Side-chain swaps in a nanobody modelled against an acyl-CoA synthetase

The starting design was a 117-residue nanobody (VHH), modelled against a sheet-and-loop surface of an acyl-CoA synthetase from Alphaproteobacteria, possibly a single domain of that enzyme. All structures and outcomes described here were computed from models of the interface, and none was measured.

Target sequence: MAKLHELAKVIRSKNAGALLLTLDIMFDNEEAYRTVFDSGVLSPRKIASLYNLSDNQVEIIAFEVALAIKITIPRHTTAGSPGDSDVYGAQQHAPLLDLEITSG

Starting nanobody: QVQLQESGGGLVQPGGSLRLSCAASGSSLSDFIVGWYRQAPGKQREPVAISMRGGGTHYAEPVKGRFTISRDNAQNKVYLQMNSLKPEDTAVYYCWLFGPRTDGESWGQGTQVTVSS

Structure prediction before any mutation:
């Protein structure tokens, strides 16, 4: 059993407009990509649970040729608002780092 | 490239309602996350609402419970129903699209909403 950050080459977040975040998970080899993708752990339900969202607020796109998975979700704190401690959205990927990858 | 055209703005009294419409051309709306932003005079453009491709929505705090975003992918339109309008809702409202595959954005030209007695 491995954690997501141990299999992925890059895990990062960024703003997509003021109300959206994108979470990028990139792999440097096909075996790591297949291990994570085929596990089914990166699902709308799991991501929604991690980010306090509803399943239909989570969009996941797999880019198999690029060995990447992109997740797009609403941002709870509007980017640049007074309560925002991460204006560029660069620190929002943390809940993904220790996500356990299981084989089903 | 996607082109966006807003309509439905105007002058309304406090407590009133307006329905904004945004017609998209050049691409199918089903490929996009859609939203509305607004910009009041002398202020930065701020987000209002978004609709995910899967149907989930999200609203900025000042408009929660009063505004409803919706979309009609068959007619390639997105809407903003604005109820219980307040003077602070006075702004130019912009339709916005985001392509989650490309990270591309598209903006409309804007429609003026004025809430005044």
């Amino acid at each position: 059993m491995a954690k997501l950050h141990e299999l992925a080459k890059v895990i990062r977040s960024k703003n997509a407009g003021a109300l959206l975040l994108t979470l990028d998970i990139m792999f440097d080899n096909e075996e790591a990509y297949r291990t994570v993708f085929d596990s089914g752990v990166l699902s709308p339900r799991k991501i929604a649970s991690l980010y306090n969202l509803s399943d239909n607020q989570v969009e996941i796109i797999a880019f198999e040729v690029a060995l990447a998975i992109k997740i797009t979700i609403p941002r709870h704190t509007t980017a640049g608002s007074p309560g925002d401690s991460d204006v560029y959205g660069a620190q929002q990927h943390a809940p993904l780092l220790d996500l356990e990858i299981t084989s089903g | 490239q996607v082109q966006l055209q807003e309509s439905g703005g105007g002058l309304v009294q406090p407590g009133g309602s307006l329905r904004l419409s945004c017609a998209a051309s050049g691409s199918s709306l089903s490929d996009f996350i859609v939203g509305w932003y607004r910009q009041a005079p002398g202020k930065q453009r701020e987000p209002v609402a978004i609709s995910m491709r899967g149907g989930g929505t999200h609203y900025a705090e000042p408009v929660k419970g009063r505004f409803t975003i919706s979309r009609d992918n068959a007619q390639n339109k997105v809407y903003l129903q604005m109820n219980s309008l307040k003077p602070e809702d006075t702004a130019v409202y912009y339709c916005w699209l985001f392509g989650p595959r490309t990270d591309g954005e598209s903006w409309g030209q804007g429609t003026q909403v004025t809430v005044s007695s």

Residues are numbered sequentially along each chain, not by an antibody scheme. The nanobody's framework residues Y37 and P47 met the target loop around A18 and L19. I33 in CDR1 and I50 and M52 in CDR2 gathered around target L20, while R53 paired with target E59. In CDR3, W96 and F98 also reached target L20, P100 and R101 lay against target I61, and D103 paired with target K14 and K70. Each mutant was made from, and compared with, the best design so far, called the incumbent.

1. The first mutant was I33T/R53F/G55E. I33 had rested on target L20, E59 and T72, R53 had formed a salt bridge and a backbone hydrogen bond with target E59, and G55 had grazed target N56. Predicted binding was greatly reduced, and no reliable pose emerged. Removing a positive charge and adding a negative one near E59 may have been unfavorable, but the three swaps could not be separated.

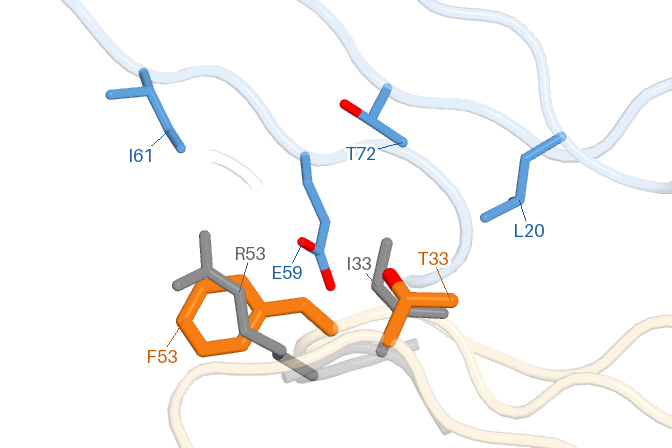
R53F and I33T, overlaid on the earlier pose near target L20, E59, I61 and T72, with old side chains gray, new ones orange and target residues blue. Here and below, any dashes link polar atoms that lie close in one sampled model; some don't hold up in repeat predictions, and the text doesn't count them.

2. D103F replaced the aspartate that bridged target K14 and K70. Predicted affinity fell sharply. The mutant could not be placed with confidence, probably because a bulky, uncharged ring offered nothing to balance the two lysines.

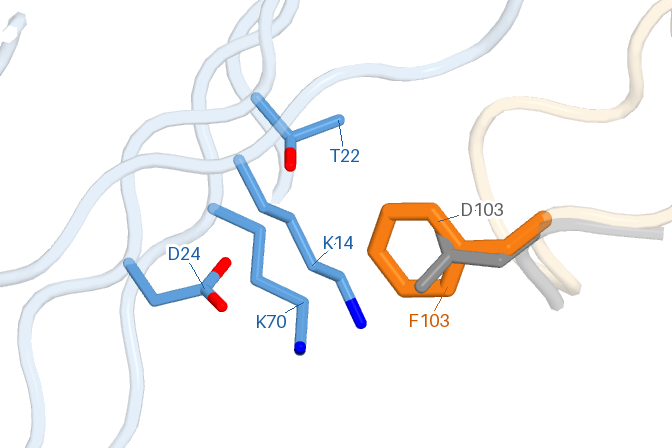
D103F beside target K14, T22, D24 and K70.

3. I33L/G54R/F98L altered I33, which lay on target L20, E59 and T72, G54, which skimmed target N56 and E59, and F98, which covered target A16 and L20. Predicted binding was essentially unchanged. R54 gained a salt bridge to target D55 and hydrogen bonds to the target backbone, but L33 kept only E59, L98 made little contact, and Y37 lost its hydrogen bond to target A18. Gains and losses may have cancelled.

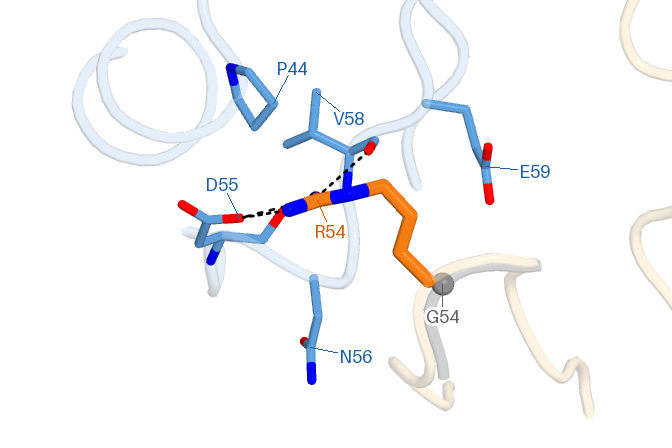
G54R with target P44, D55, N56, V58 and E59.

4. In D31L/R101Y/D103E, D31 had no lasting target contact, R101 had leaned on target I61 and F63, and D103 had bridged target K14 and K70. The mutant was neither a better nor a poorer predicted binder. L31 stayed clear of the target, Y101 covered the same hydrophobic pair, and E103 kept both salt bridges, although close to the like charge of target D24. The main interactions thus appeared to be conserved.

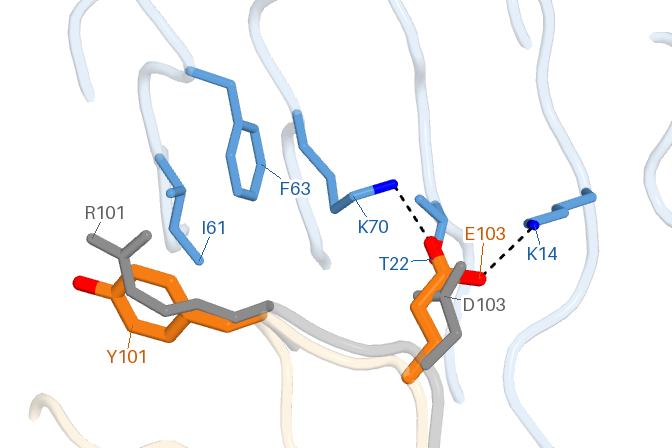
D103E and R101Y near target K14, T22, I61, F63 and K70.

5. I50F enlarged a side chain that sat against target L19, L20 and P74. It was a poorer predicted binder. F50 touched the same three residues, while the nanobody's H58 lost its hydrogen bond to the backbone of target R75. The ring seemingly disturbed a neighbor without finding new partners.

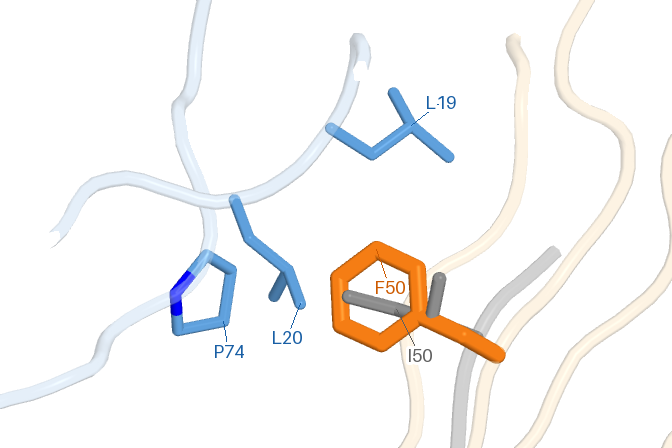
I50F against target L19, L20 and P74.

6. G54N/F98M/D103R changed G54, at the fringe of target N56 and E59, F98, on target A16 and L20, and the lysine-bound D103. Predicted affinity dropped steeply, leaving no credible pose. An arginine facing target K14 and K70 would be expected to repel them, although the other swaps may have contributed.

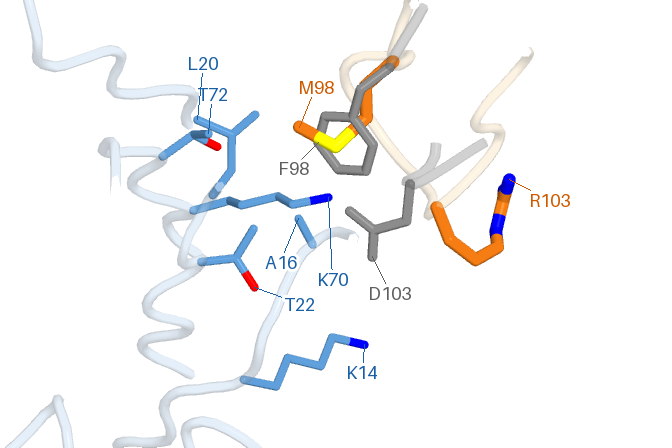
F98M and D103R among target K14, A16, L20, T22, K70 and T72.

7. G56I/F98G/D103N involved G56, which shared a backbone hydrogen bond with target N56, F98, on target A16 and L20, and D103, between target K14 and K70. Predicted binding was severely reduced, and the pose was uncertain. Asparagine keeps the size of aspartate without its charge, so the result fitted a need for an acid at 103. Losing the F98 ring or crowding position 56 could also have mattered.

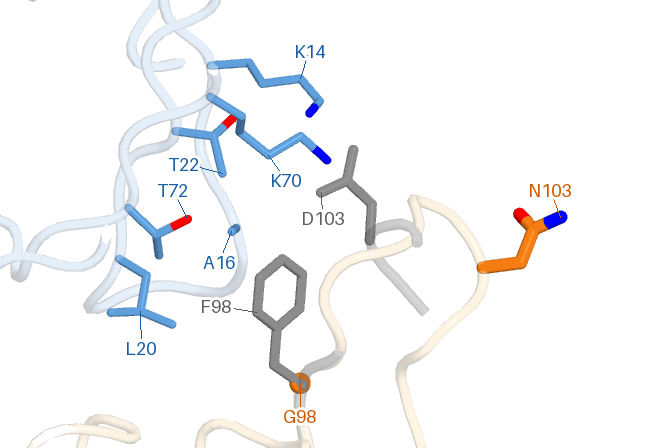
D103N and F98G, superposed on the earlier pose, with target K14, A16, L20, T22, K70 and T72.

8. R53L exchanged the arginine that lay along target E59 and paired with its charge. Predicted affinity fell. L53 preserved the packing and the backbone hydrogen bond, and G54 added another to E59, but the salt bridge was gone and both I33 and M52 lost touch with target T72. In this pose the charge pair was probably useful.

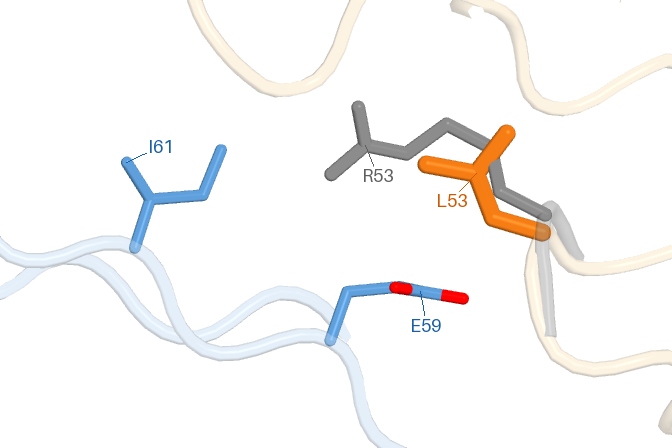
R53L next to target E59 and I61.

9. I50E put an acid in place of the isoleucine resting on target L19, L20 and P74. Predicted binding was improved, and the mutant became the incumbent. E50 lay against target G17, L19 and L20 and hydrogen-bonded to the backbone of A18 and L19. A loop's exposed amide groups can cradle a carboxylate, which likely explains why an acid suited this apparently hydrophobic site. Nearby, G54 gained a backbone hydrogen bond to target E59, and R53 now rested on target I61 without its salt bridge.

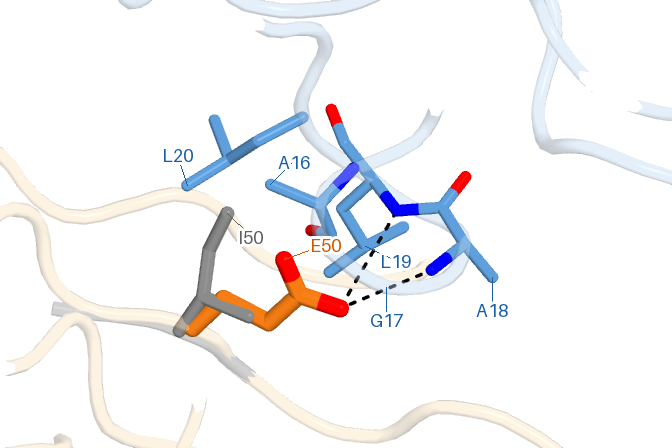
I50E at target A16, G17, A18, L19 and L20, with the old binder laid onto the new pose.

10. E50K/R53Q/G54D changed E50, bound to the backbone of target A18 and L19, together with R53 and G54, whose backbones bonded to target E59. This was a far poorer predicted binder, with no dependable pose. Lysine cannot accept hydrogen bonds from the loop's amides, and D54 would bring an acid toward E59; either could have been responsible.

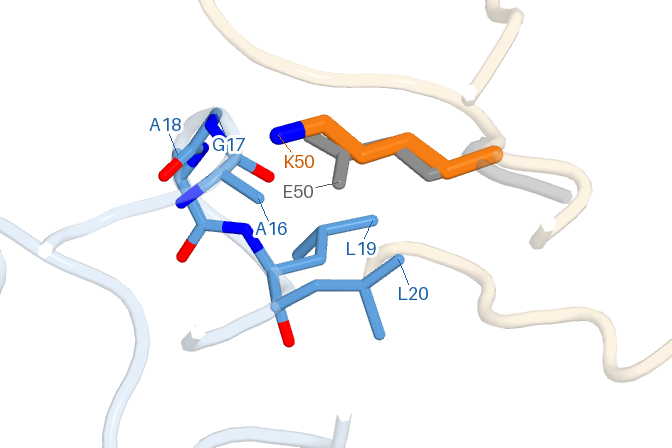
E50K, placed on the earlier pose, at target A16, G17, A18, L19 and L20.

11. E50I/R101Y/D103E combined swaps at the loop-bound E50, at R101, on target F63, and at D103, which by then bridged target R12, K14 and K70. The combination was expected to reduce affinity. I50 returned to target L19, L20 and P74 without the hydrogen bonds, Y101 covered target I61 and F63, and E103 kept the lysines but not R12. Since both CDR3 swaps had been tolerated in mutant 4, the reversion at 50 was the likeliest cause.

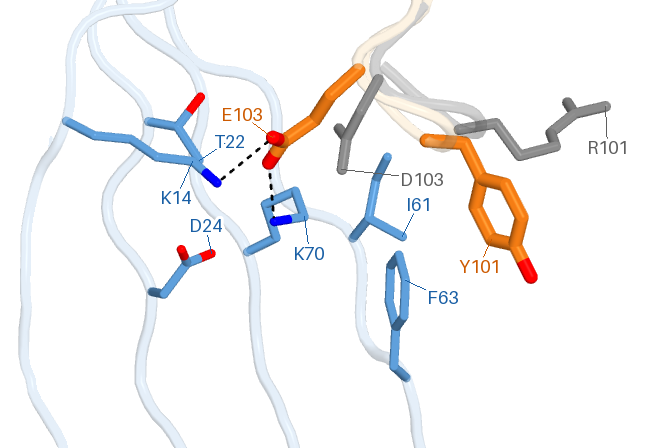
D103E and R101Y near target K14, T22, D24, I61, F63 and K70, with the old binder laid onto the new pose.

12. F98Y added a hydroxyl to the ring lying on target A16. Predicted affinity held level, and the swap was not kept. Y98 made the same contact, and its hydroxyl apparently found no partner.

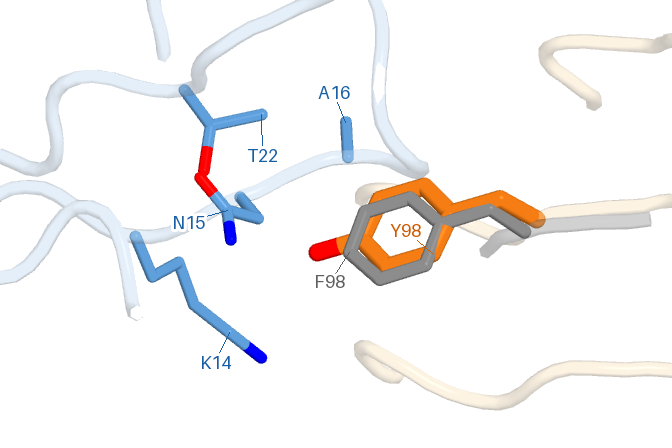
F98Y beside target K14, N15, A16 and T22.

13. R53L was tried on the E50 incumbent, where R53 touched target I61 and bonded to target E59 through its backbone. Predicted binding was unchanged, so R53 stayed. Leucine reproduced both contacts. Unlike in mutant 8, there was no salt bridge to lose, which probably explains the different outcomes.

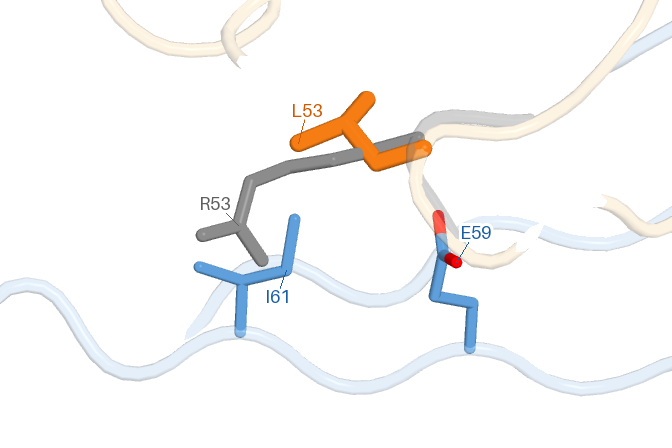
R53L with target E59 and I61.

14. R101Y replaced the arginine lying on target F63. It was expected neither to enhance nor to reduce affinity. Y101 covered target F63 and A66 and made a backbone hydrogen bond to target K70, while P100 lost its own, so one bond seemed merely to replace another.

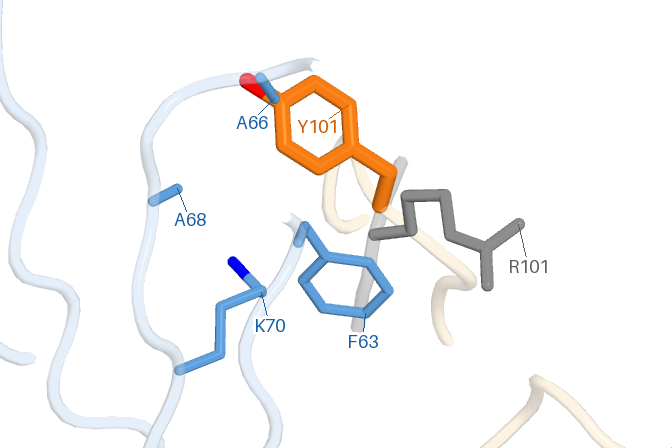
R101Y near target F63, A66, A68 and K70.

15. P100V swapped a proline whose only steady contact was a backbone hydrogen bond to target K70. Predicted affinity rose, and V100 joined E50 in the incumbent. The valine kept that bond and also settled against target I61 and K70. Its branched side chain plausibly fitted the nonpolar surface offered by isoleucine and the lysine's hydrocarbon stem.

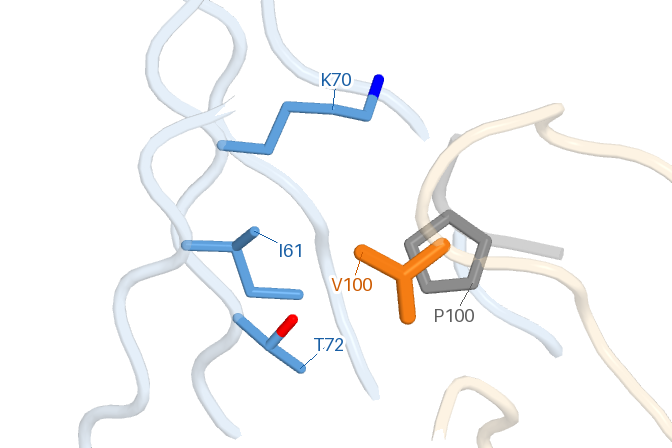
P100V with target I61, K70 and T72.

16. I33F/R53L/F98Y changed I33, on target L20, R53, on target I61 and backbone-bonded to E59, and F98, on target A16. The mutant was a better predicted binder, and all three swaps were carried forward. F33 reached target A16 and T72, L53 and Y98 kept their predecessors' contacts, and E50 gained a hydrogen bond to the backbone of target L20. R53L and F98Y had each been neutral in mutants 13 and 12, which pointed to the larger side chain at 33, though it was never tested alone.

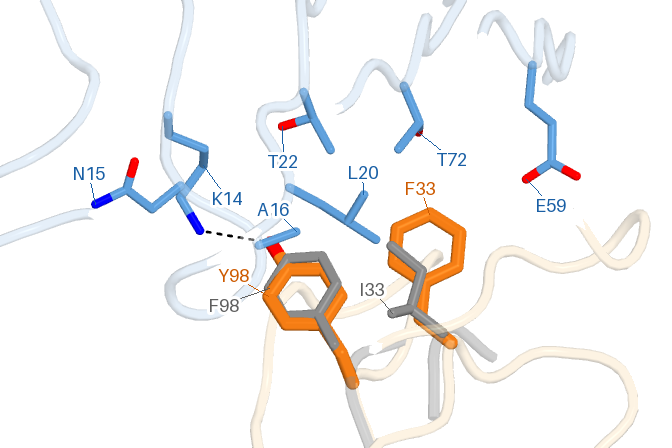
I33F and F98Y among target K14, N15, A16, L20, T22, E59 and T72.

17. L53D substituted aspartate for the leucine that touched target I61 and bonded through its backbone to target E59. Predicted binding was reduced. D53 made neither contact and sat close to the carboxylate of E59, suggesting both repulsion and lost packing.

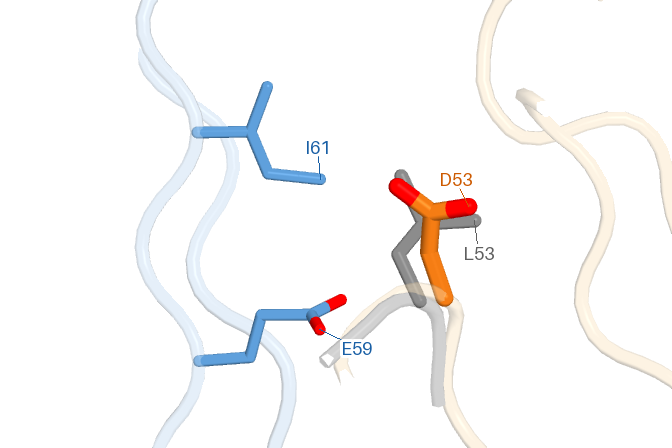
L53D beside target E59 and I61.

18. G54A added a methyl group to the glycine whose backbone bonded to target E59. Predicted affinity stayed about the same, and glycine was retained. The bond survived and L53 gained contact with E59, so there seemed to be room for the methyl but little use for it.

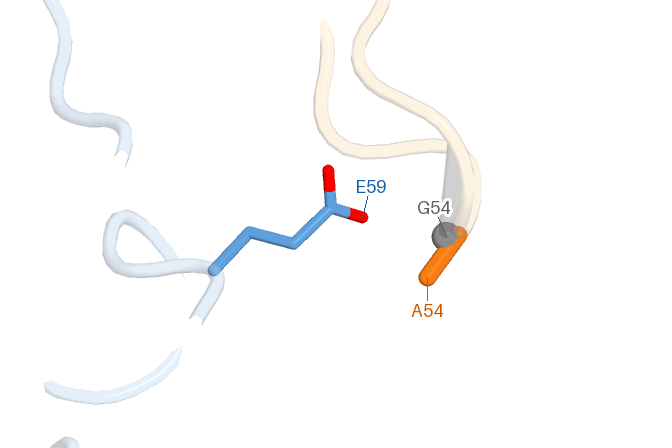
G54A next to target E59.

19. L53P/Y98D/E105T altered L53, at target E59 and I61, Y98, on target A16, and E105, which brushed target G17. Predicted affinity fell markedly. P53 still touched I61 but, lacking an amide hydrogen, made no bond to E59. D98 only grazed the target, and T105 had no stable contact. E50 also lost its bond to target L20, and D103 traded target R12 for K14 as a salt-bridge partner. The swaps at 53 and 98 were plausible causes, but neither was isolated.

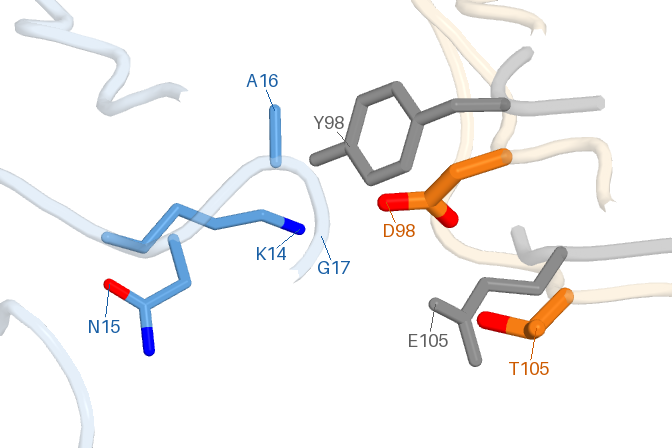
Y98D and E105T near target K14, N15, A16 and G17.

The best design overall was mutant 16, which carried I33F/I50E/R53L/F98Y/P100V. It was a far better predicted binder than the starting nanobody, and its interface was modelled with confidence.

Final nanobody: QVQLQESGGGLVQPGGSLRLSCAASGSSLSDFFVGWYRQAPGKQREPVAESMLGGGTHYAEPVKGRFTISRDNAQNKVYLQMNSLKPEDTAVYYCWLYGVRTDGESWGQGTQVTVSS

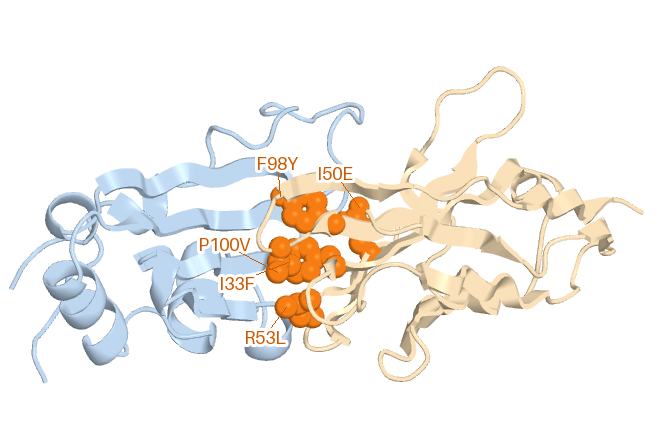
The final complex, with the target pale blue, the nanobody pale orange and the side chains that differ from the start as orange spheres.

The predictions favored two acidic anchors on the nanobody. One was glutamate at 50, bonded to the backbone of target A18, L19 and L20, where isoleucine and phenylalanine did less well. The other was aspartate at 103, facing target R12, K14 and K70, with glutamate apparently tolerated. Around them, Y37, P47, M52 and H58 packed against the same loop and the neighboring strand, while the backbones of 53 and 54 held target E59. The models also favored aromatic rings at 33 and 98 over target A16, though that evidence came largely from combined swaps. Valine was preferred to proline at 100, even if its contacts did not persist in the final model. Position 101 accepted arginine or tyrosine, and 53 accepted arginine or leucine once E50 was present. The predictions argued against removing or reversing the charge at either anchor, placing an acid at 53 beside target E59 and, less certainly, putting proline at 53 or glycine or aspartate at 98.